Antibody Fv mutations against Immunity protein 53

The target was Immunity protein 53 from Eubacteriales, possibly a single domain of it: MSIDKFWIAYEYDREKMTAERVYRYDHGLMERKKIDGTWFEEREALCIFCGEDWDYEDITEEEANKITVKF

The starting antibody Fv was: VH: QVQLKESGPGLVAPSQSLSITCTVSGFSDTIVVDSWIRQPPGKGLEWLGVIIFEVNKFYNSAFLSRLSISKDNSKSQVFLKMNSLQTDDTAIYYCVRRTKYDFQVWGAGTTVTVSS VL: DVLMTQTPLSLPVSLGDQASISCRSSQSLLTESGKNALEWYLQKPGQSPQLLIYKASNRASGVPDRFSGSGSGTDFTLKINRVEAEDLGLYYCFQTLTIVKTFGGGTKLEIK

Here is the predicted structure of the unmutated complex.
Amino acid sequence: MSIDKFWIAYEYDREKMTAERVYRYDHGLMERKKIDGTWFEEREALCIFCGEDWDYEDITEEEANKITVKF
Amino acid sequence: QVQLKESGPGLVAPSQSLSITCTVSGFSDTIVVDSWIRQPPGKGLEWLGVIIFEVNKFYNSAFLSRLSISKDNSKSQVFLKMNSLQTDDTAIYYCVRRTKYDFQVWGAGTTVTVSS
Amino acid sequence: DVLMTQTPLSLPVSLGDQASISCRSSQSLLTESGKNALEWYLQKPGQSPQLLIYKASNRASGVPDRFSGSGSGTDFTLKINRVEAEDLGLYYCFQTLTIVKTFGGGTKLEIK
């Protein structure tokens, strides 16, 4: 995973292409995917790397764009 | 093994600025988070701030106006700067590195005394 | 910032006693993943702090099983089943829910 740009998902189901949470990061911009497929900035989510919630898995940009978030 | 060593000025006059360097040695992961914590004499731990990756900086609100954290990965160094020191800024200052899955390393700390 | 209130400030014990330290947060520390963002640290005299418990109840590597953490939401407890001389020192709770972290005020575990 690059420290400049990456995509992560929680509870990713590859068969259904769904996840509970999906994030993307690009040079300081941390964003979370909404159920409608758009992204919003959630800077507090950087707390993931401060010692909590690291049960994510790395995904590709293509996967992040295709995944439907459940909420 | 990763080791952290703080290097600071020891004695600083009131109203001056503090600069502390944390030098990281040994192999370290690329996904790291570096923070600063201090302990005034006979008192508890105070979390000061953090730098996430190279650009995401966050500070304890009590120090927000006079605290700056930065790093230079090419030199394996993390920096703390604090302006407008007062005598109650006397403390042991620690740097801490955290990696994925709660691996963490603390420096031994450097004592800074603010006195005329 | 999240306020962390730790009690007692001083806990005098005899060796072999059970010790209990309480920590209360100003907001719930329960994460979206259902885990509590709460850590316990021990600082032995002359040393840097060391992690004892993470996610409220998990012992860090090398920590004896006489240490246990419990609680959820806003109320947390560290227990030491049978205090040994090496357990003496300063104990801190520490919230990791928010990016801006906060320590409790500390508890000094000392001999009566």
């Amino acid at each position: 995973m690059s420290i400049d740009k990456f995509w992560i998902a929680y509870e990713y189901d590859r068969e259904k292409m769904t996840a509970e949470r999906v994030y993307r990061y690009d040079h300081g911009l941390m964003e979370r995917k909404k159920i409608d497929g758009t992204w919003f900035e959630e800077r507090e989510a950087l707390c993931i790397f401060c010692g909590e919630d690291w049960d994510y898995e790395d995904i590709t940009e293509e996967e992040a764009n295709k995944i439907t978030v459940k909420f | 093994q990763v080791q952290l060593k703080e290097s600071g000025p020891g004695l600083v006059a009131p109203s001056q600025s503090l600069s502390i360097t944390c030098t990281v040695s040994g192999f370290s992961d690329t996904i790291v988070v570096d923070s600063w914590i201090r302990q005034p004499p006979g008192k508890g731990l105070e979390w000061l701030g953090v730098i996430i990756f190279e650009v995401n900086k966050f500070y304890n609100s009590a120090f927000l106006s006079r605290l700056s954290i930065s790093k230079d990965n090419s030199k394996s160094q993390v920096f703390l700067k604090m302006n407008s020191l007062q005598t109650d800024d006397t403390a042991i200052y620690y740097c801490v590195r955290r990696t994925k899955y709660d691996f963490q390393v603390w420096g031994a700390g450097t004592t800074v005394t603010v006195s005329s | 910032d999240v306020l962390m209130t730790q009690t007692p400030l001083s806990l005098p014990v005899s060796l072999g006693d059970q010790a209990s330290i309480s920590c209360r947060s100003s907001q719930s520390l329960l994460t979206e993943s259902g885990k509590n963002a709460l850590e316990w640290y021990l600082q032995k005299p002359g040393q840097s702090p060391q992690l004892l418990i993470y996610k409220a109840s998990n012992r860090a590597s090398g920590v004896p099983d006489r240490f246990s953490g419990s609680g959820s939401g806003t109320d947390f407890t560290l227990k030491i089943n049978r205090v040994e001389a090496e357990d003496l020192g300063l104990y801190y709770c520490f919230q990791t829910l928010t990016i801006v972290k906060t320590f409790g005020g500390g508890t000094k575990l000392e001999i009566k």

The site combined a hydrophobic surface (Ile3, Phe6, Tyr25, Leu46, Cys47, Phe49 and Cys50) with an acidic stretch (Glu52, Asp53 and Asp55) and the basic residues Arg21 and Arg32. At the start, the heavy chain (HC) covered most of the hydrophobic surface. The light chain (LC) met the charged residues with CDR-L1 and the helical segment from Glu44 to Cys50 with CDR-L3.

Antibody residues carry an HC or LC label and are numbered sequentially along each chain; unlabelled residues belong to the target. Every structure was predicted and every binding outcome inferred from those predictions, with nothing measured. Each candidate was compared with the parent sequence, the best design up to that point.

1. HC V33A, in CDR-H1, improved predicted binding. The valine had rested against Phe49, whereas the alanine lay against Cys50. HC Ile31 took over the Phe49 contact, LC Ile99 reached Cys50, and LC Thr96 formed a hydrogen bond to the Gly51 backbone. Trimming the side chain probably let the surrounding loops settle closer to the target. The mutation was carried forward.

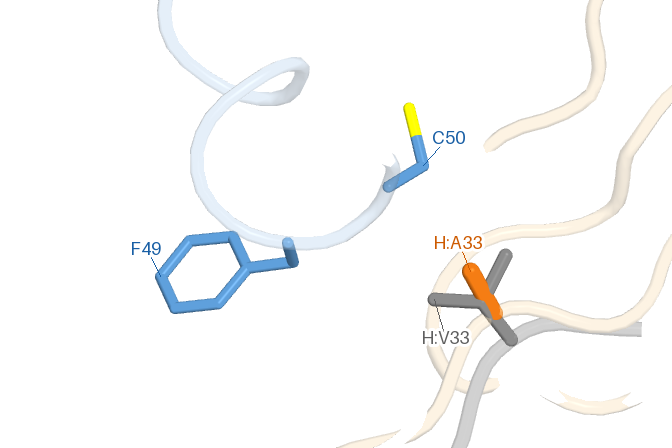
HC V33A beside Phe49 and Cys50, with the old side chain gray, the new one orange and target residues blue. Throughout, dashed lines are the polar contacts of just the one model drawn; the text goes by what most predictions agree on, which may be fewer bonds.

2. LC I99L, in CDR-L3, left predicted binding about the same. Leucine kept the packing against Glu44, Leu46 and Cys47 and added Arg43, but gave up Cys50 and the hydrogen bond from its own backbone to Glu44. Hydrogen bonds elsewhere were both gained and lost. The helical surface seemed to accept either aliphatic isomer, and the parent sequence was retained.

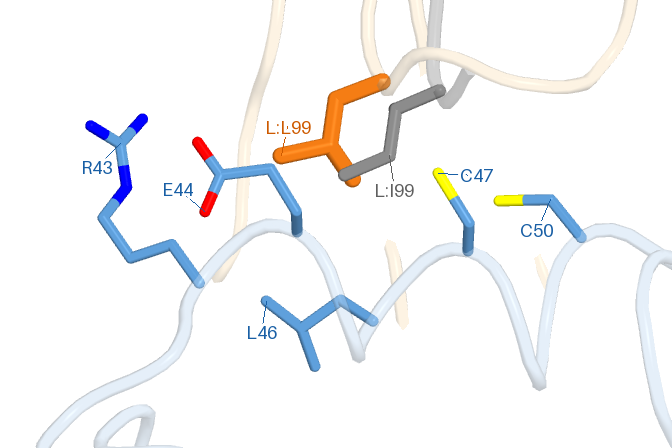
LC I99L with Arg43, Glu44, Leu46, Cys47 and Cys50.

3. With LC T31N, in CDR-L1, computed binding went up. The threonine had only grazed Glu52, while the asparagine sat against Asp53. Its polar amide reaches farther, which may have suited the acidic stretch. In CDR-H2, HC Asn56 also gained packing against Gly28 and a hydrogen bond to that residue's backbone. This candidate became the parent sequence.

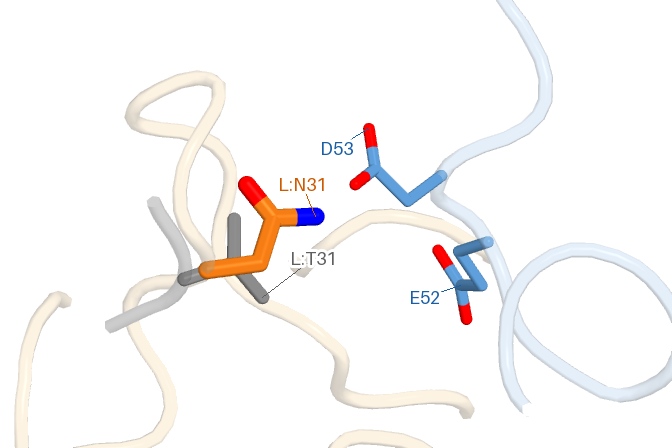
LC T31N next to Glu52 and Asp53.

4. HC N56L, in CDR-H2, was expected to reduce affinity sharply. The asparagine had hydrogen-bonded to Tyr25 and the Gly28 backbone while touching Leu46. Leucine lay against Tyr25 and Leu46 but could supply neither bond. Since the two side chains are similar in size, the missing amide was the likely cause. The mutation was dropped.

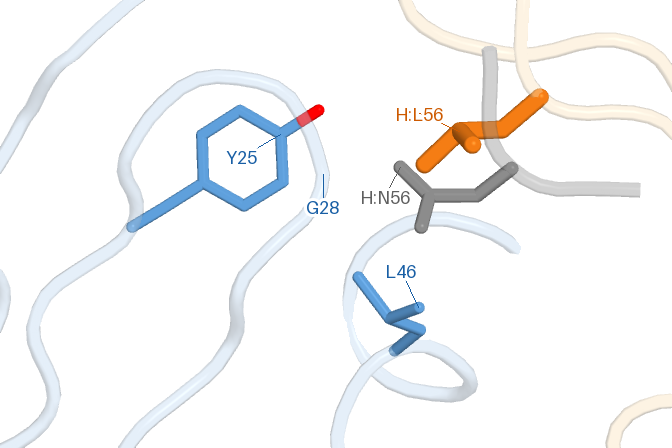
HC N56L among Tyr25, Gly28 and Leu46.

5. The candidate combining HC I52Y in CDR-H2 with LC E39A in CDR-L1 was predicted to bind far worse. In the parent sequence, HC Ile52 had touched Leu46, and LC Glu39 had sat against the similarly charged Glu52. The new complex could not be placed reliably, so its contacts offered no explanation. Tyrosine may have been too bulky beside Leu46, but neither mutation was tested alone, and both were discarded.

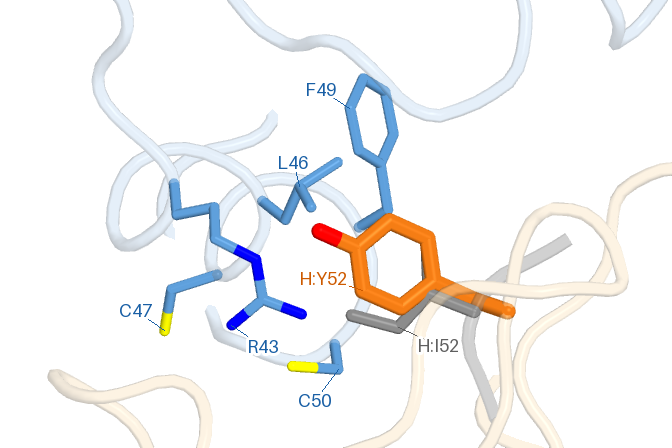
HC I52Y laid onto the pose of the parent sequence, near Leu46, Cys47, Phe49 and Cys50.

6. LC I99Y greatly reduced predicted binding. Tyrosine still met Glu44 and Cys47, but the contacts with Leu46 and Cys50 disappeared, as did the hydrogen bond from its backbone to Glu44. Given that leucine had been tolerated, a large ring with a polar tip probably fitted this surface less well than a compact aliphatic group. Isoleucine stayed.

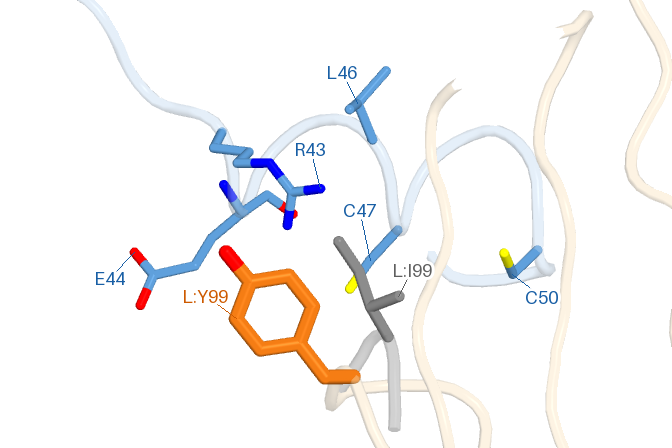
LC I99Y alongside Glu44, Leu46, Cys47 and Cys50.

7. When HC F53N in CDR-H2 was paired with LC S33T in CDR-L1, computed binding went down. HC Phe53 had nestled among Phe6, Tyr25 and Phe49, and asparagine replaced that packing with a hydrogen bond to Tyr25. LC Thr33 kept the serine's bond to Asp53 but lost the one to Arg21. Either loss could have contributed, and the pair was not kept.

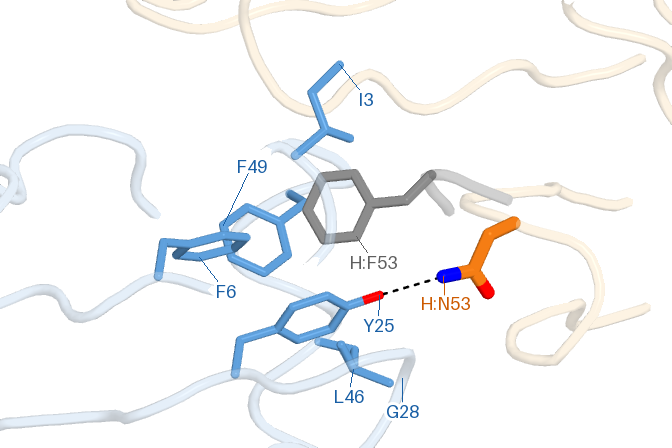
HC F53N with Ile3, Phe6, Tyr25 and Phe49.

8. LC K101N, in CDR-L3, was computed to be roughly neutral. The lysine had lain against Cys50 and hydrogen-bonded to its backbone, whereas the shorter asparagine hardly reached it. Among other shifts, HC Val50 replaced HC Ala33 against Cys50, and LC Asn31 bonded to the Glu52 backbone. The lysine's contacts appeared either minor or readily offset. The parent sequence stood.

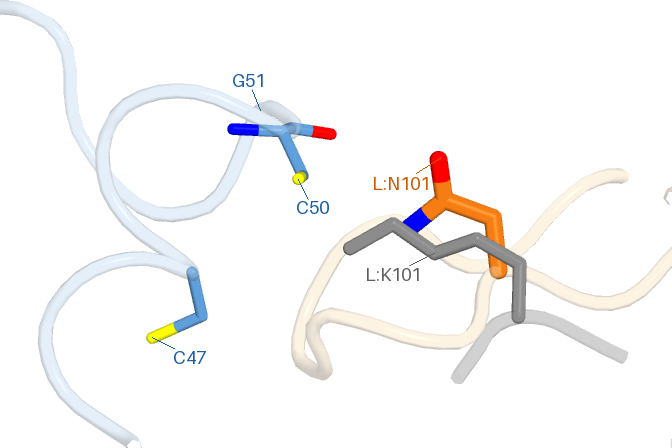
LC K101N near Cys47, Cys50 and Gly51.

9. Together, LC I99L and LC K101S left predicted binding essentially unchanged. The leucine held on to Glu44, Leu46 and Cys47, though without the backbone hydrogen bond, and the serine made no lasting contact. Both positions thus let go of Cys50, which HC Val50 again picked up, perhaps in compensation. Neither mutation was adopted.

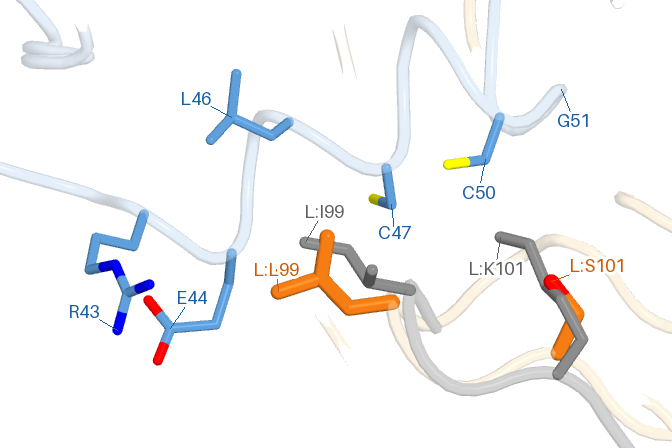
LC I99L and LC K101S with Glu44, Leu46, Cys47, Cys50 and Gly51.

10. LC K101S alone was expected to have little effect on affinity. Serine lost the lysine's packing and hydrogen bond at Cys50, while HC Arg98 bonded to the Cys50 backbone and HC Val50 moved against that residue. This supported the view that the lysine was dispensable, although removing it brought no predicted gain and it remained in the parent sequence.

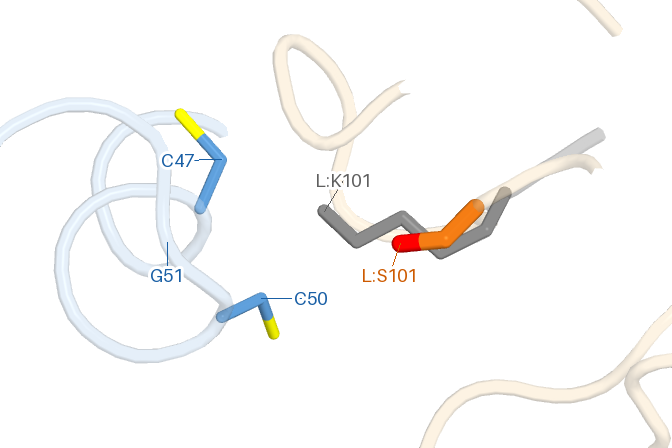
LC K101S beside Cys47, Cys50 and Gly51.

11. HC F53Y was computed to be strongly unfavorable. The tyrosine formed a hydrogen bond to the Ile3 backbone but no longer packed with Phe6, Tyr25 or Phe49. A hydroxyl needs both room and a polar partner, so it may have drawn the ring out of this aromatic cluster. A new salt bridge from HC Lys100 to Asp58 did not make up the difference, and the candidate was set aside.

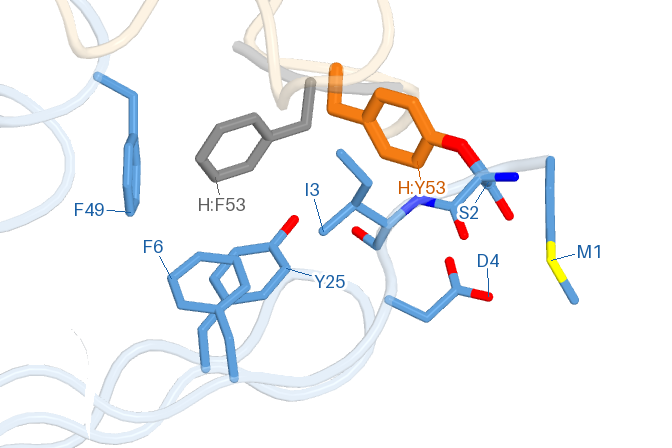
HC F53Y amid Ile3, Asp4, Phe6, Tyr25 and Phe49.

12. With HC A33G in CDR-H1 and HC R98I in CDR-H3, computed binding fell steeply. Glycine exchanged the alanine's Cys50 contact for a backbone-to-backbone hydrogen bond with Phe49, and isoleucine touched Cys50 as the arginine had. HC Asn56 lost its hold on Gly28. These shifts did not clearly explain so large a drop; added loop flexibility or the lost positive charge might have mattered. Both mutations were rejected.

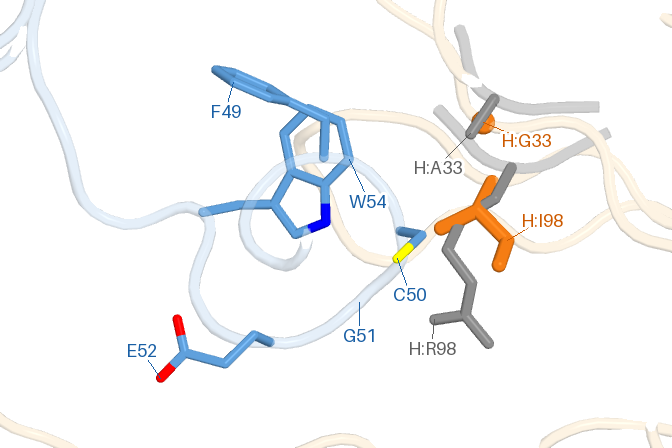
HC A33G and HC R98I with Phe49, Cys50, Gly51, Glu52 and Trp54.

13. HC E54L, in CDR-H2, made no appreciable difference to predicted binding. Leucine preserved the glutamate's contact with Ile3 and removed a negative charge close to Asp4, with no changes elsewhere. That repulsion was probably weak, as is common for charges that water can reach. The parent sequence was kept.

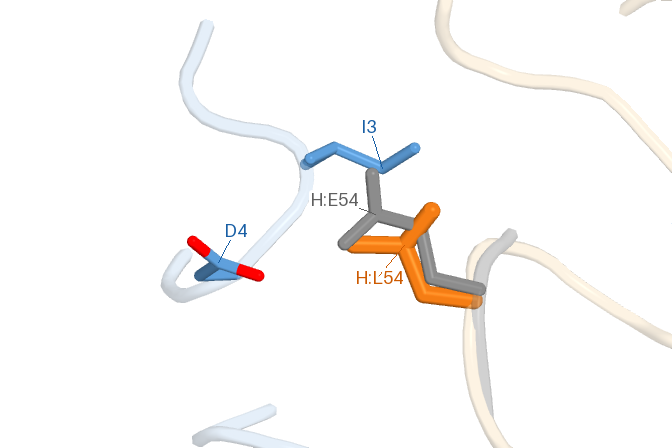
HC E54L next to Ile3 and Asp4.

14. The HC I52K candidate was predicted to bind much worse. Isoleucine had rested on Leu46, and with lysine there was no dependable model of the complex. A charge would plausibly be costly against this hydrophobic surface. Together with candidate 5, the result suggested a preference for a nonpolar side chain of moderate size, and isoleucine was retained.

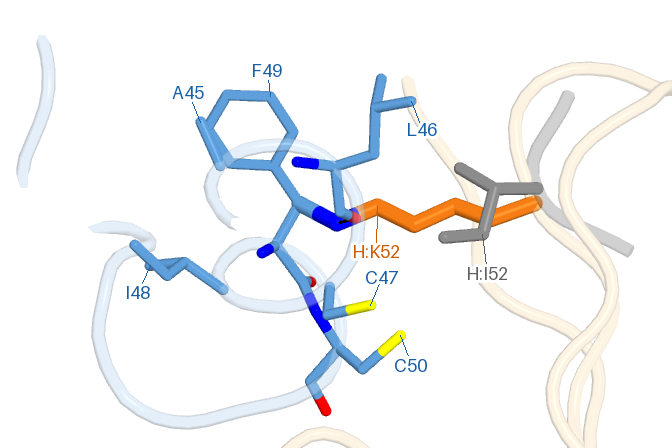
HC I52K with Leu46, Cys47, Phe49 and Cys50.

15. HC N56R, combined with LC T96V in CDR-L3, was expected to reduce affinity severely. The arginine still touched Leu46 but forfeited the hydrogen bonds to Tyr25 and Gly28 and brought a positive charge near Arg43. The valine traded the threonine's hydrogen bond to Glu52 for packing against Gly51, and LC Ile99 lost much of its grip. The HC change echoed candidate 4, although its share of the loss could not be separated. Neither mutation was carried forward.

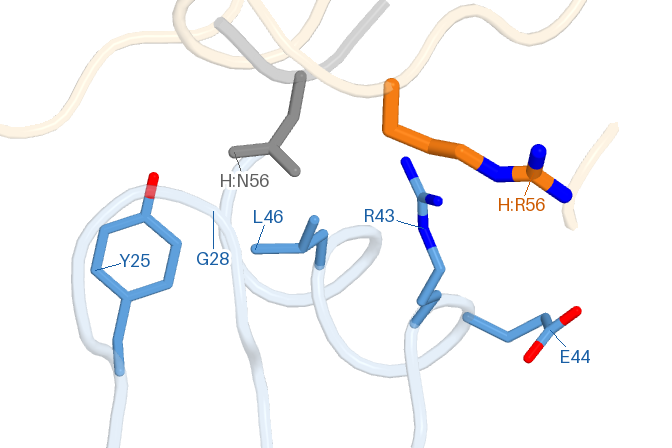
HC N56R among Tyr25, Gly28, Arg43 and Leu46.

16. LC E32R, in CDR-L1, reduced predicted binding. The glutamate had formed salt bridges with the target's Arg21 and Arg32. The new arginine found salt bridges of its own, to Glu42 and Glu52, yet remained near both positive charges. In this mixed patch, pairing with the arginines appeared more valuable, and the glutamate stayed.

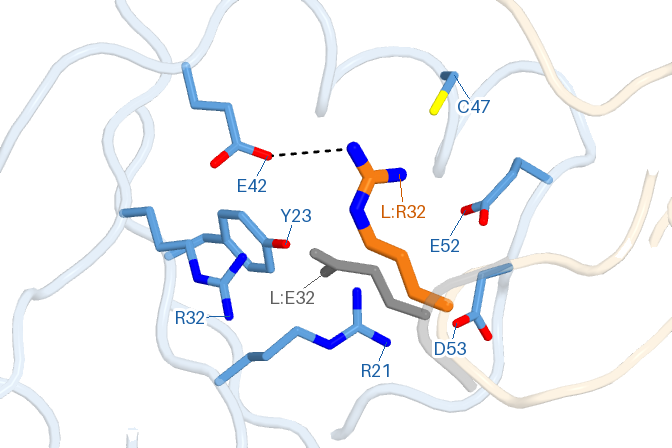
LC E32R with the target's Arg21, Arg32, Glu42 and Glu52.

17. HC F53L together with LC T96P was expected to enhance affinity. Leucine maintained the contacts with Phe6 and Tyr25 and reached Ile3 in place of Phe49, keeping a nonpolar group in the cluster. Proline gave up the hydrogen bond to Glu52, lay against Gly51 and may have stiffened CDR-L3. Nearby packing shifted, with HC Ile31 meeting Phe6, HC Val50 meeting Cys50 and HC Phe58 meeting Cys47. Neither mutation was tested separately, so the gain belonged to the pair, and both were kept.

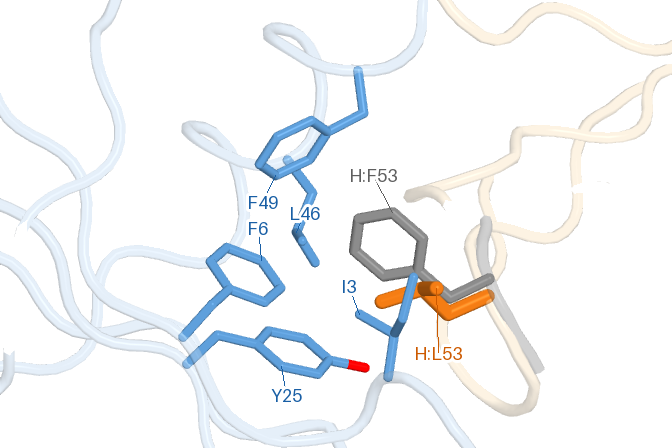
HC F53L among Ile3, Phe6, Tyr25, Leu46 and Phe49.

Candidate 17 was the best design overall: VH: QVQLKESGPGLVAPSQSLSITCTVSGFSDTIVADSWIRQPPGKGLEWLGVIILEVNKFYNSAFLSRLSISKDNSKSQVFLKMNSLQTDDTAIYYCVRRTKYDFQVWGAGTTVTVSS VL: DVLMTQTPLSLPVSLGDQASISCRSSQSLLNESGKNALEWYLQKPGQSPQLLIYKASNRASGVPDRFSGSGSGTDFTLKINRVEAEDLGLYYCFQPLTIVKTFGGGTKLEIK

It carried HC V33A, HC F53L, LC T31N and LC T96P. It was predicted to bind far better than the starting Fv, and its interface was modelled with confidence.

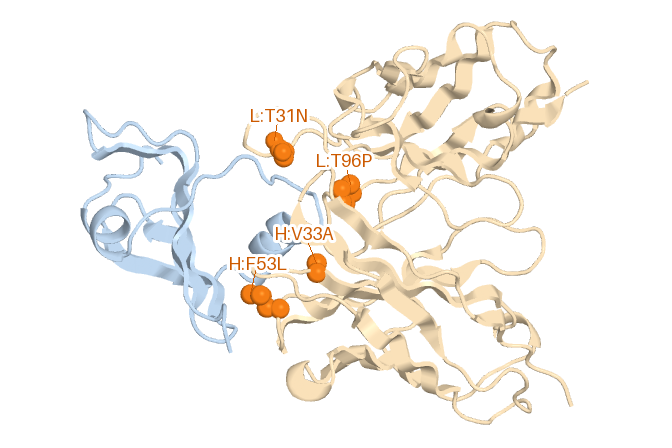
The final complex, with the target pale blue, the antibody pale orange and the side chains that differ from the start as orange spheres.

On the hydrophobic surface, the predictions favored nonpolar side chains in CDR-H2: HC Ile52 against Leu46, Phe49 and Cys50, and leucine or phenylalanine at HC 53 against Phe6 and Tyr25. Beside them, they favored the amide of HC Asn56, bonded to Tyr25 and Gly28. Alanine was preferred to valine at HC 33, and LC 99 suited either isoleucine or leucine.

On the charged surface, the predictions favored LC Asn31 beside Glu52 and Asp53, and an acidic residue at LC 32 facing the target's arginines. LC Pro96 against Gly51 was favored in combination with HC Leu53. In the final model, HC Tyr101 also covered Asp53 to Asp55, while LC Lys35 and LC Lys55 paired with Asp55, although these positions were never varied. LC 101 and HC 54 tolerated the substitutions tried.

The predictions argued against lysine at HC 52, tyrosine at HC 53 or LC 99, loss of the amide at HC 56, and charge reversal at LC 32. HC I52Y, HC F53N, HC A33G and HC R98I also warranted caution, though each was seen only within an unfavorable pair. Overall, they favored closely fitting nonpolar groups on the hydrophobic surface, with hydrogen bonds and matched charges around it.